Researcher: The binder covers a patch of strands, loops and a short helix on the chemotaxis protein CheW from Fusobacteriota.

The target sequence is MKEKSKYLTFVLKNENYGIPINVVKEIIAMLPITEVPKTPNFIKGVINLRGKVISIMDLRLKLGLEEKSYDERTCIIVVDINTSEISKQMGIAVDIVAEVIDIHESQIQEISKEEIQIDGEFIKGMAKVKDRVISLLDIEKILTKNKLQNL

The starting minibinder is MKFLKKLSKGSEKSAKKAFKKLGIDDKTLDEIFADPDNFFEKLKDVLKDYRLKAHLYKDKNGEDRVIIFVYDKKDGKLIVVGSFPVEN

Here is the predicted structure of the unmutated complex.
């Protein structure tokens, strides 16, 4: 049986989610956000990260979950997306970063949209790891659906 | 056998700031970051009261990286997490 893929896991509204660790560029605590007019509610604004302007997406709001005030556990995961058309860095705000796990392809199950709490468009599948269920997100679709944002 | 790759000034400053939250003084952090070959050993030594987990991975550019989690031993709460470029 072949090598597993590594995922960074995190929490939104007491549920576990995962993204491939290879998209993770940096993880930081929440910083003051500068709002940007005429953006969807899930685009909270931008931050200055060592001279770079990074857009911040609230992942709860993007996925259709209720809003939560940010606190000392809130993290920004800076992700790096490269497609044939766009090289893009964004920050995604999550409630709590949890851990890194290996997920074998045989642990991943497809799921009907009726069985999930969030918009199933953004889910690649669900993994059962020991006693946990982890929703694996299609982070590239999540971020590129707002390509040229003001789409 | 993994060693910390030379960080940019901005990345090093950000990493030091994150680890300062754990009460490590500036002099000790400077010494740790100045010695990439012994970075992980030295960091583990100063964080004995915490649980440290590290994971190797490759990013989208093929660069080897390590992500380091620092947990409070008492309640398992994640205190600091950082990702760093590394070399063999």
């Amino acid at each position: 049986m072949k090598e597993k893929s590594k995922y960074l896991t995190f929490v939104l509204k007491n549920e576990n989610y995962g993204i491939p660790i290879n998209v993770v560029k940096e993880i930081i605590a929440m910083l003051p956000i500068t709002e940007v007019p005429k953006t969807p509610n899930f685009i909270k604004g931008v931050i200055n990260l060592r001279g770079k302007v990074i857009s911040i997406m609230d992942l709860r709001l993007k996925l259709g979950l209720e809003e939560k005030s940010y606190d000392e556990r809130t993290c920004i995961i800076v992700v790096d997306i490269n497609t044939s058309e766009i090289s893009k860095q964004m920050g995604i705000a999550v409630d709590i970063v949890a851990e890194v796990i290996d997920i074998h392809e045989s642990q991943i199950q497809e799921i009907s949209k009726e069985e999930i709490q969030i918009d199933g468009e953004f889910i690649k599948g669900m993994a059962k790891v020991k006693d946990r269920v982890i929703s694996l997100l299609d982070i590239e679709k999540i971020l590129t659906k707002n390509k040229l944002q003001n789409l | 056998m993994k060693f910390l790759k030379k960080l940019s000034k901005g990345s090093e400053k950000s990493a030091k700031k994150a680890f300062k939250k754990l009460g490590i003084d500036d002099k000790t952090l400077d010494e740790i970051f100045a010695d990439p070959d012994n970075f992980f050993e030295k960091l583990k030594d100063v964080l004995k009261d915490y649980r440290l987990k590290a994971h190797l991975y490759k990013d989208k550019n093929g660069e080897d990286r390590v992500i380091i989690f620092v947990y409070d031993k008492k309640d398992g709460k994640l205190i600091v997490v950082g990702s760093f470029p590394v070399e063999n």

How do they meet?

Modeller: The binder's three-stranded sheet lies against hydrophobic target residues, including Ile21, Ile27, Val97 and Val100, with the target's charged Lys25, Arg50 and Arg73 nearby. All the complexes here are computed, so every outcome is a prediction rather than a measurement.

Researcher: What happens in the first round, with G10V in the first helix, N61S in a loop and I67W in the second strand?

Modeller: The modelled interface deteriorates. Binder Gly10 and Asn61 start with only marginal contacts, while Ile67 rests against target Val100. Tryptophan may be too bulky there, but the variant cannot be placed reliably, and the replacements cannot be judged separately.

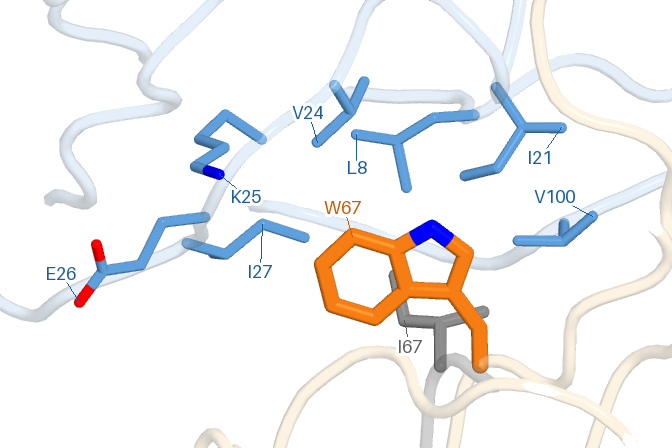
I67W near target Ile27 and Val100, with the old side chain gray, the new one orange and target residues blue. Each close-up shows one of several predicted models, with close polar atoms joined by dashes; the text goes by what most predictions agree on, which may be fewer bonds.

Researcher: What about F69K, also in the second strand?

Modeller: The modelled interface deteriorates sharply, leaving no dependable binding arrangement. Binder Phe69 lies against target Glu99 and Val100. Lysine could in principle pair with the glutamate, but the broad, nonpolar ring seems to matter more.

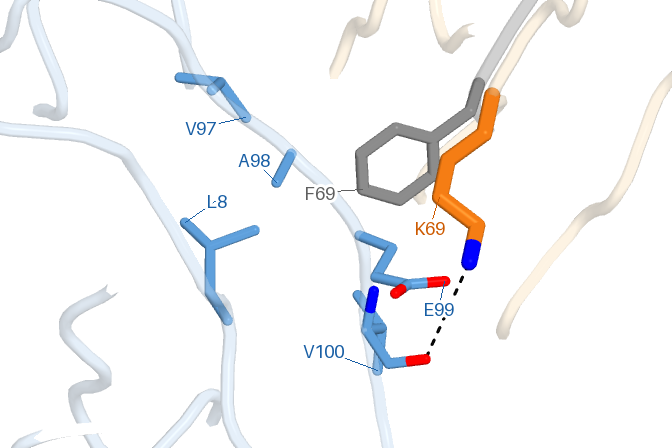
F69K beside target Ala98, Glu99 and Val100.

Researcher: And Y57R in the first strand, together with F69Q and the loop replacement L78K?

Modeller: This brings a large deterioration, and the binder's placement becomes uncertain. Its original Tyr57 contacts target Ile21 and Asn22 and hydrogen-bonds to the Val24 backbone, while its Leu78 covers target Val97. Making these positions and Phe69 polar or charged probably strips away too much hydrophobic contact.

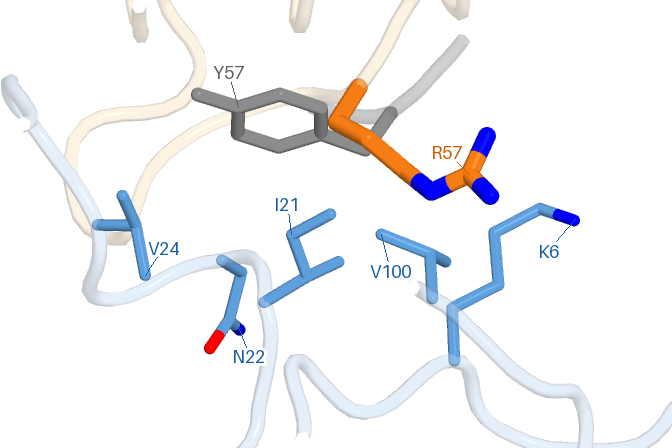
Y57R, overlaid on the earlier design's pose, with target Ile21, Asn22 and Val24.

Researcher: How does S11D in the first helix fare with V81D in the third strand?

Modeller: The modelled interface deteriorates greatly, with no trustworthy complex. Binder Ser11 only grazes target Arg50, whereas Val81 sits against target Ile27. Burying a carboxylate beside isoleucine is costly, so I suspect V81D, though it is not isolated.

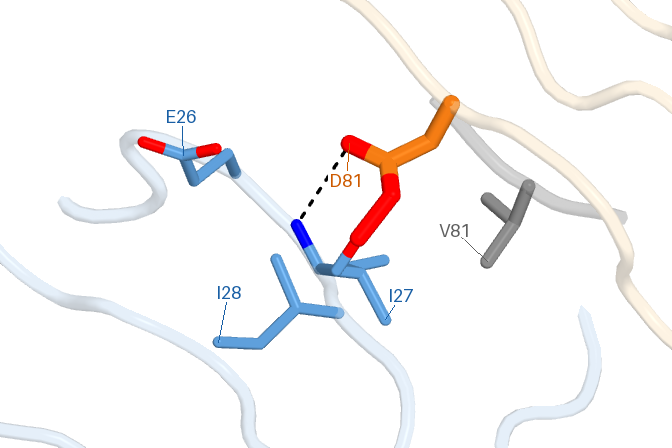
V81D next to target Glu26, Ile27 and Ile28.

Researcher: What comes of H55E in the first strand with L78A?

Modeller: The modelled interface improves greatly, and this becomes the current lead. Binder Glu55 contacts target Val100 just as histidine does. Ala78 trades leucine's contact with target Val97 for light touches on Arg73, Ile96 and Val97, and binder Asp75 gains a salt bridge to that arginine. A smaller side chain may let the loop settle, but the credit belongs to the pair.

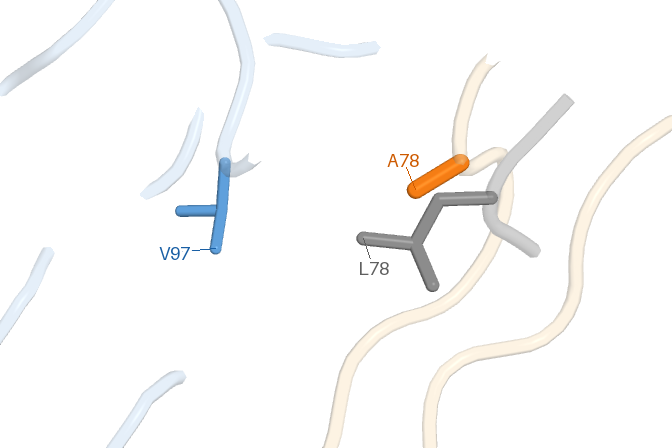
L78A beside target Val97.

Researcher: Building on that, what do the loop replacements N61E and D72V do?

Modeller: They make the modelled interface deteriorate severely. Binder Glu61 gains a salt bridge to target Lys25 but sits near the like-charged target Asp80. Binder Asp72 and Asp75 both lose their bridges to target Arg73, and Tyr71 loses its hydrogen bond to the target's Ala98 backbone. New contacts from the binder's first helix apparently cannot compensate.

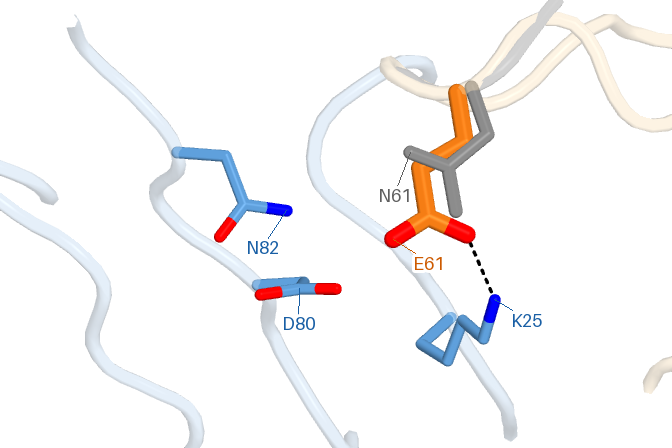
N61E among target Lys25, Asp80 and Asn82.

Researcher: What about G82H in the third strand?

Modeller: The modelled interface improves, so the current lead now carries His82. Glycine only brushes target Ile27, while histidine rests against target Ile28. Binder Ser83 gains hydrogen bonds to the target's Ile27 backbone, including one between main chains, and binder Arg65 settles against target Lys25. The ring may help align the neighbouring strands.

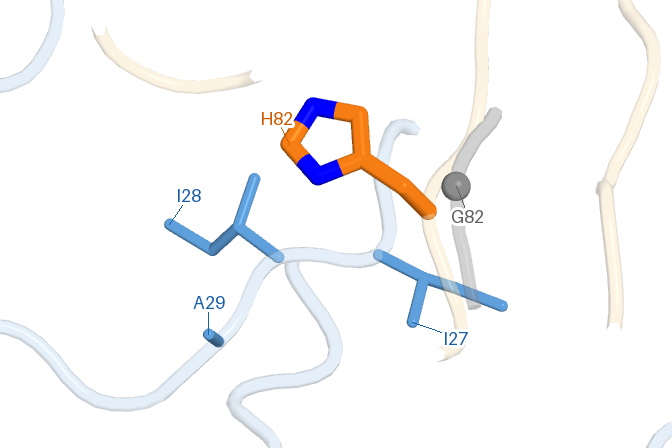
G82H alongside target Ile27, Ile28 and Ala29.

Researcher: And K17V in the first helix with K77L in a loop?

Modeller: The modelled interface is essentially unchanged, and neither replacement is kept. Binder position 17 has no consistent target contact either way. Leu77 lies against target Arg73 more closely than lysine does, without evident benefit.

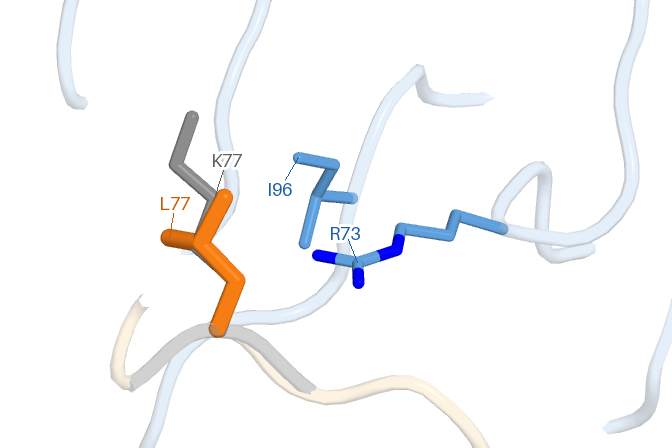
K77L near target Arg73 and Ile96.

Researcher: Where does S8P, in a loop, take us with E55Y?

Modeller: To a steep deterioration of the modelled interface. Proline loses binder Ser8's faint contact with target Arg50, while Tyr55 still meets target Val100. Binder Ser83 loses a hydrogen bond to the target's Ile27 backbone as His82 gains one, and binder Arg65 has its charge near target Lys25. These shifts hardly explain so large a drop.

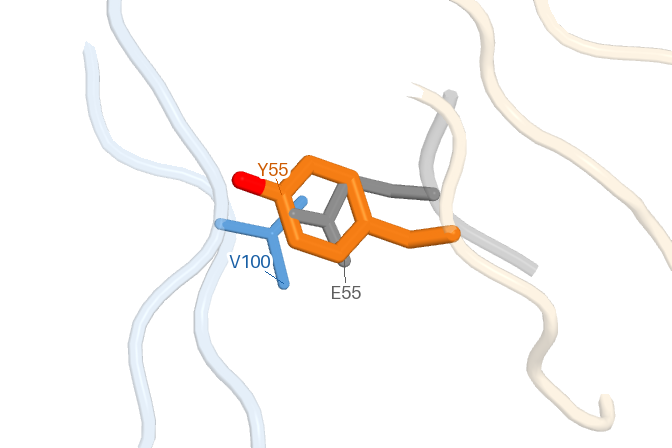
E55Y beside target Val100.

Researcher: How about E55D, Y57R and A78L together?

Modeller: The modelled interface deteriorates heavily, and no arrangement is credible. The binder gives up the tyrosine covering target Ile21 and Val24, shortens the side chain at target Val100 and regains bulk near target Val97. Any of these could contribute.

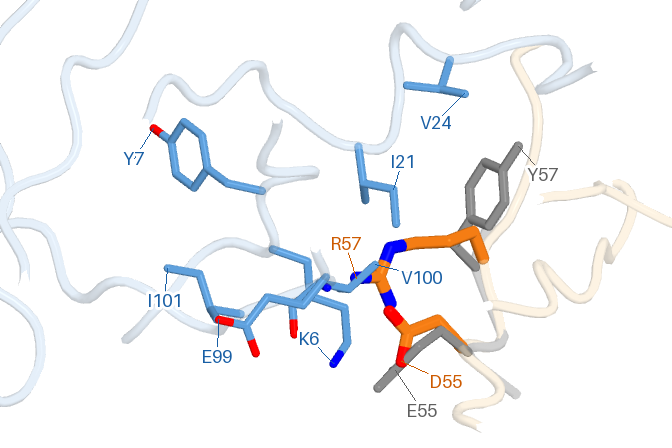
Y57R and E55D, overlaid on the earlier design's pose, with target Ile21, Val24 and Val100.

Researcher: What does S83N do in the third strand?

Modeller: With this replacement the modelled interface deteriorates. Binder Ser83 touches target Glu26 and hydrogen-bonds to the Ile27 backbone, whereas asparagine bonds to the Lys25 backbone. Binder His82 also loses target Ile28, and Tyr57 its packing with target Val24. The longer side chain probably disturbs the strand pairing, despite new salt bridges from binder Lys53 and Glu55 to target Glu99 and Lys6.

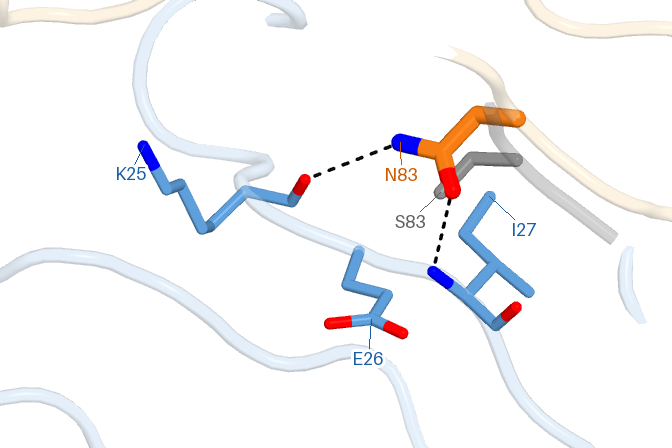
S83N next to target Lys25, Glu26 and Ile27.

Researcher: And D75W and K77Q in the loop, combined with S83R?

Modeller: A major deterioration follows, with the binder's position unresolved. Tryptophan cannot reproduce binder Asp75's salt bridge to target Arg73, and arginine may crowd the pairing with target Ile27. Binder Lys77 has little contact to lose.

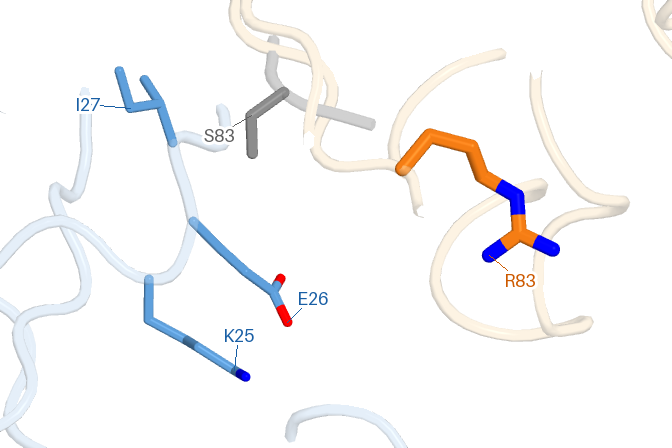
S83R, overlaid on the earlier design's pose, with target Lys25, Glu26 and Ile27.

Researcher: What is predicted for E55Q, D75N and H82F?

Modeller: The modelled interface deteriorates substantially. Binder Gln55 keeps the contact with target Val100, but neutral Asn75 leaves target Arg73, and binder Asp72 loses its bridge too. Binder Phe82 merely skims target Ile27, without histidine's hold on Ile28. Similar shapes seem insufficient when charge and polarity change.

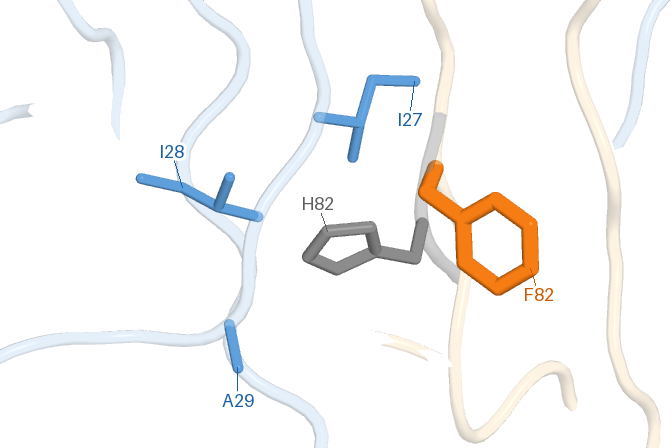
H82F alongside target Ile27, Ile28 and Ala29.

Researcher: What about K60E in a loop, with I79V and V81L in the third strand?

Modeller: Here the modelled interface deteriorates drastically, yielding no reliable placement. Binder Lys60 contacts target Asn22 and bridges to Glu140, which glutamate would be expected to repel. The other replacements resize binder side chains that meet target Arg73, Ile27 and Val97, so the cause remains open.

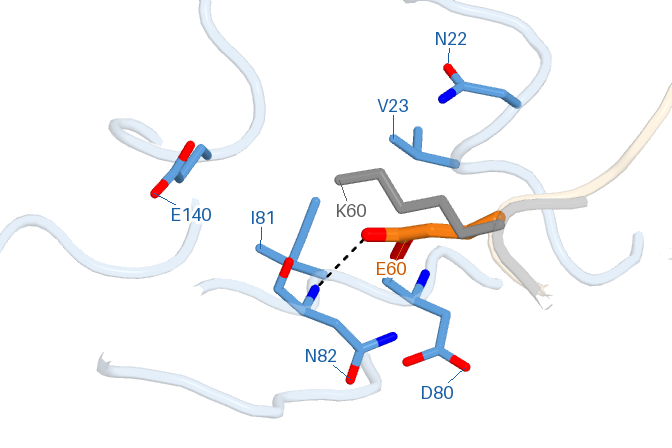
K60E near target Asn22, Asp80 and Glu140.

Researcher: And H82I by itself?

Modeller: The modelled interface deteriorates. Like glycine and phenylalanine, binder Ile82 only brushes target Ile27 and lacks histidine's contact with Ile28. Binder Ser11 also loses a hydrogen bond to target Arg50. I infer that histidine's particular shape and polarity suit this spot better than hydrophobic bulk.

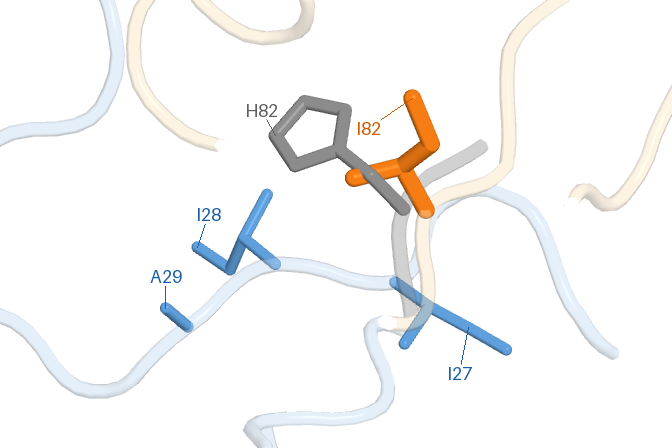
H82I alongside target Ile27, Ile28 and Ala29.

Researcher: How do Y57H, A78G and I79V fare?

Modeller: The deterioration in the modelled interface is large. Binder His57 still meets target Ile21 and Val24 but lacks tyrosine's hydrogen bond to the Val24 backbone. Binder Val79 makes only slight contact with target Arg73, where isoleucine fits closely. Binder Gly78 keeps alanine's light contacts, though it may loosen the loop. The losses could be cumulative.

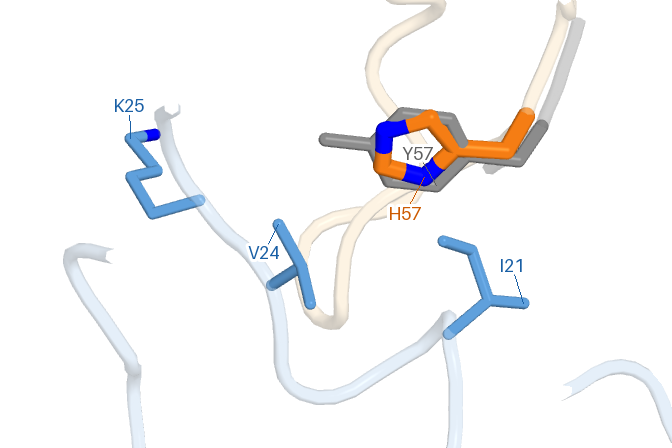
Y57H beside target Ile21, Val24 and Lys25.

Researcher: What happens with S11D, K60S and K77L?

Modeller: The modelled interface improves, making this the current lead. Binder Asp11 turns a hydrogen bond with target Arg50 into a salt bridge. Binder Ser60 gives up target Asn22 and Glu140 for hydrogen bonds with Asp80 and the Val24 backbone, while binder Tyr57 shifts its bond to the target's Lys25 backbone. Leu77 stays peripheral. No replacement is isolated, but the result supports suspecting V81D over S11D in their shared round.

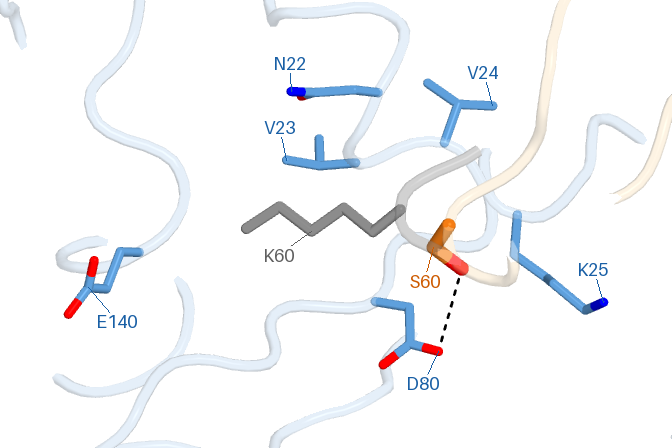
K60S among target Asn22, Val24, Asp80 and Glu140.

Researcher: Which design is best overall?

Modeller: That last one, carrying S11D, H55E, K60S, K77L, L78A and G82H. Its interface is confidently predicted and greatly improved over the start.

Its sequence is MKFLKKLSKGDEKSAKKAFKKLGIDDKTLDEIFADPDNFFEKLKDVLKDYRLKAELYKDSNGEDRVIIFVYDKKDGLAIVVHSFPVEN

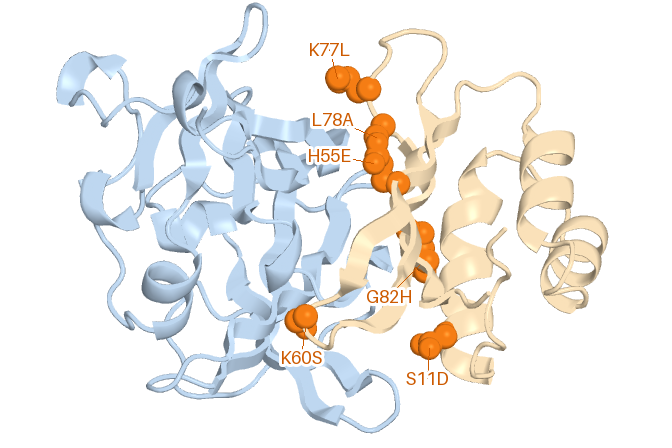
The whole final complex, with the target pale blue, the binder pale orange and side chains that differ from the start as orange spheres.

Researcher: So what does this target want from a binder?

Modeller: The predictions favor a hydrophobic centre: binder Phe69 over target Ala98 to Val100, Tyr57 against target Ile21 and Val24 with a backbone hydrogen bond, and Ile67 and Val81 against target Ile27. Beside it, they favor binder His82 on target Ile28 and a small Ser83 pairing with the target's Ile27 backbone.

Around the rim, they favor binder aspartates facing the target's basic residues: 72 and 75 at Arg73, 11 at Arg50 and 59 at Lys25. Binder Ile79 also supports target Arg73. Glu55 and the small Ser60 and Ala78 belong to the favored binder, though each arrives with other replacements.

The predictions argue against putting charge in the hydrophobic centre, removing the acids near target Arg73, enlarging binder Ser83 or trading His82 for a purely hydrophobic side chain.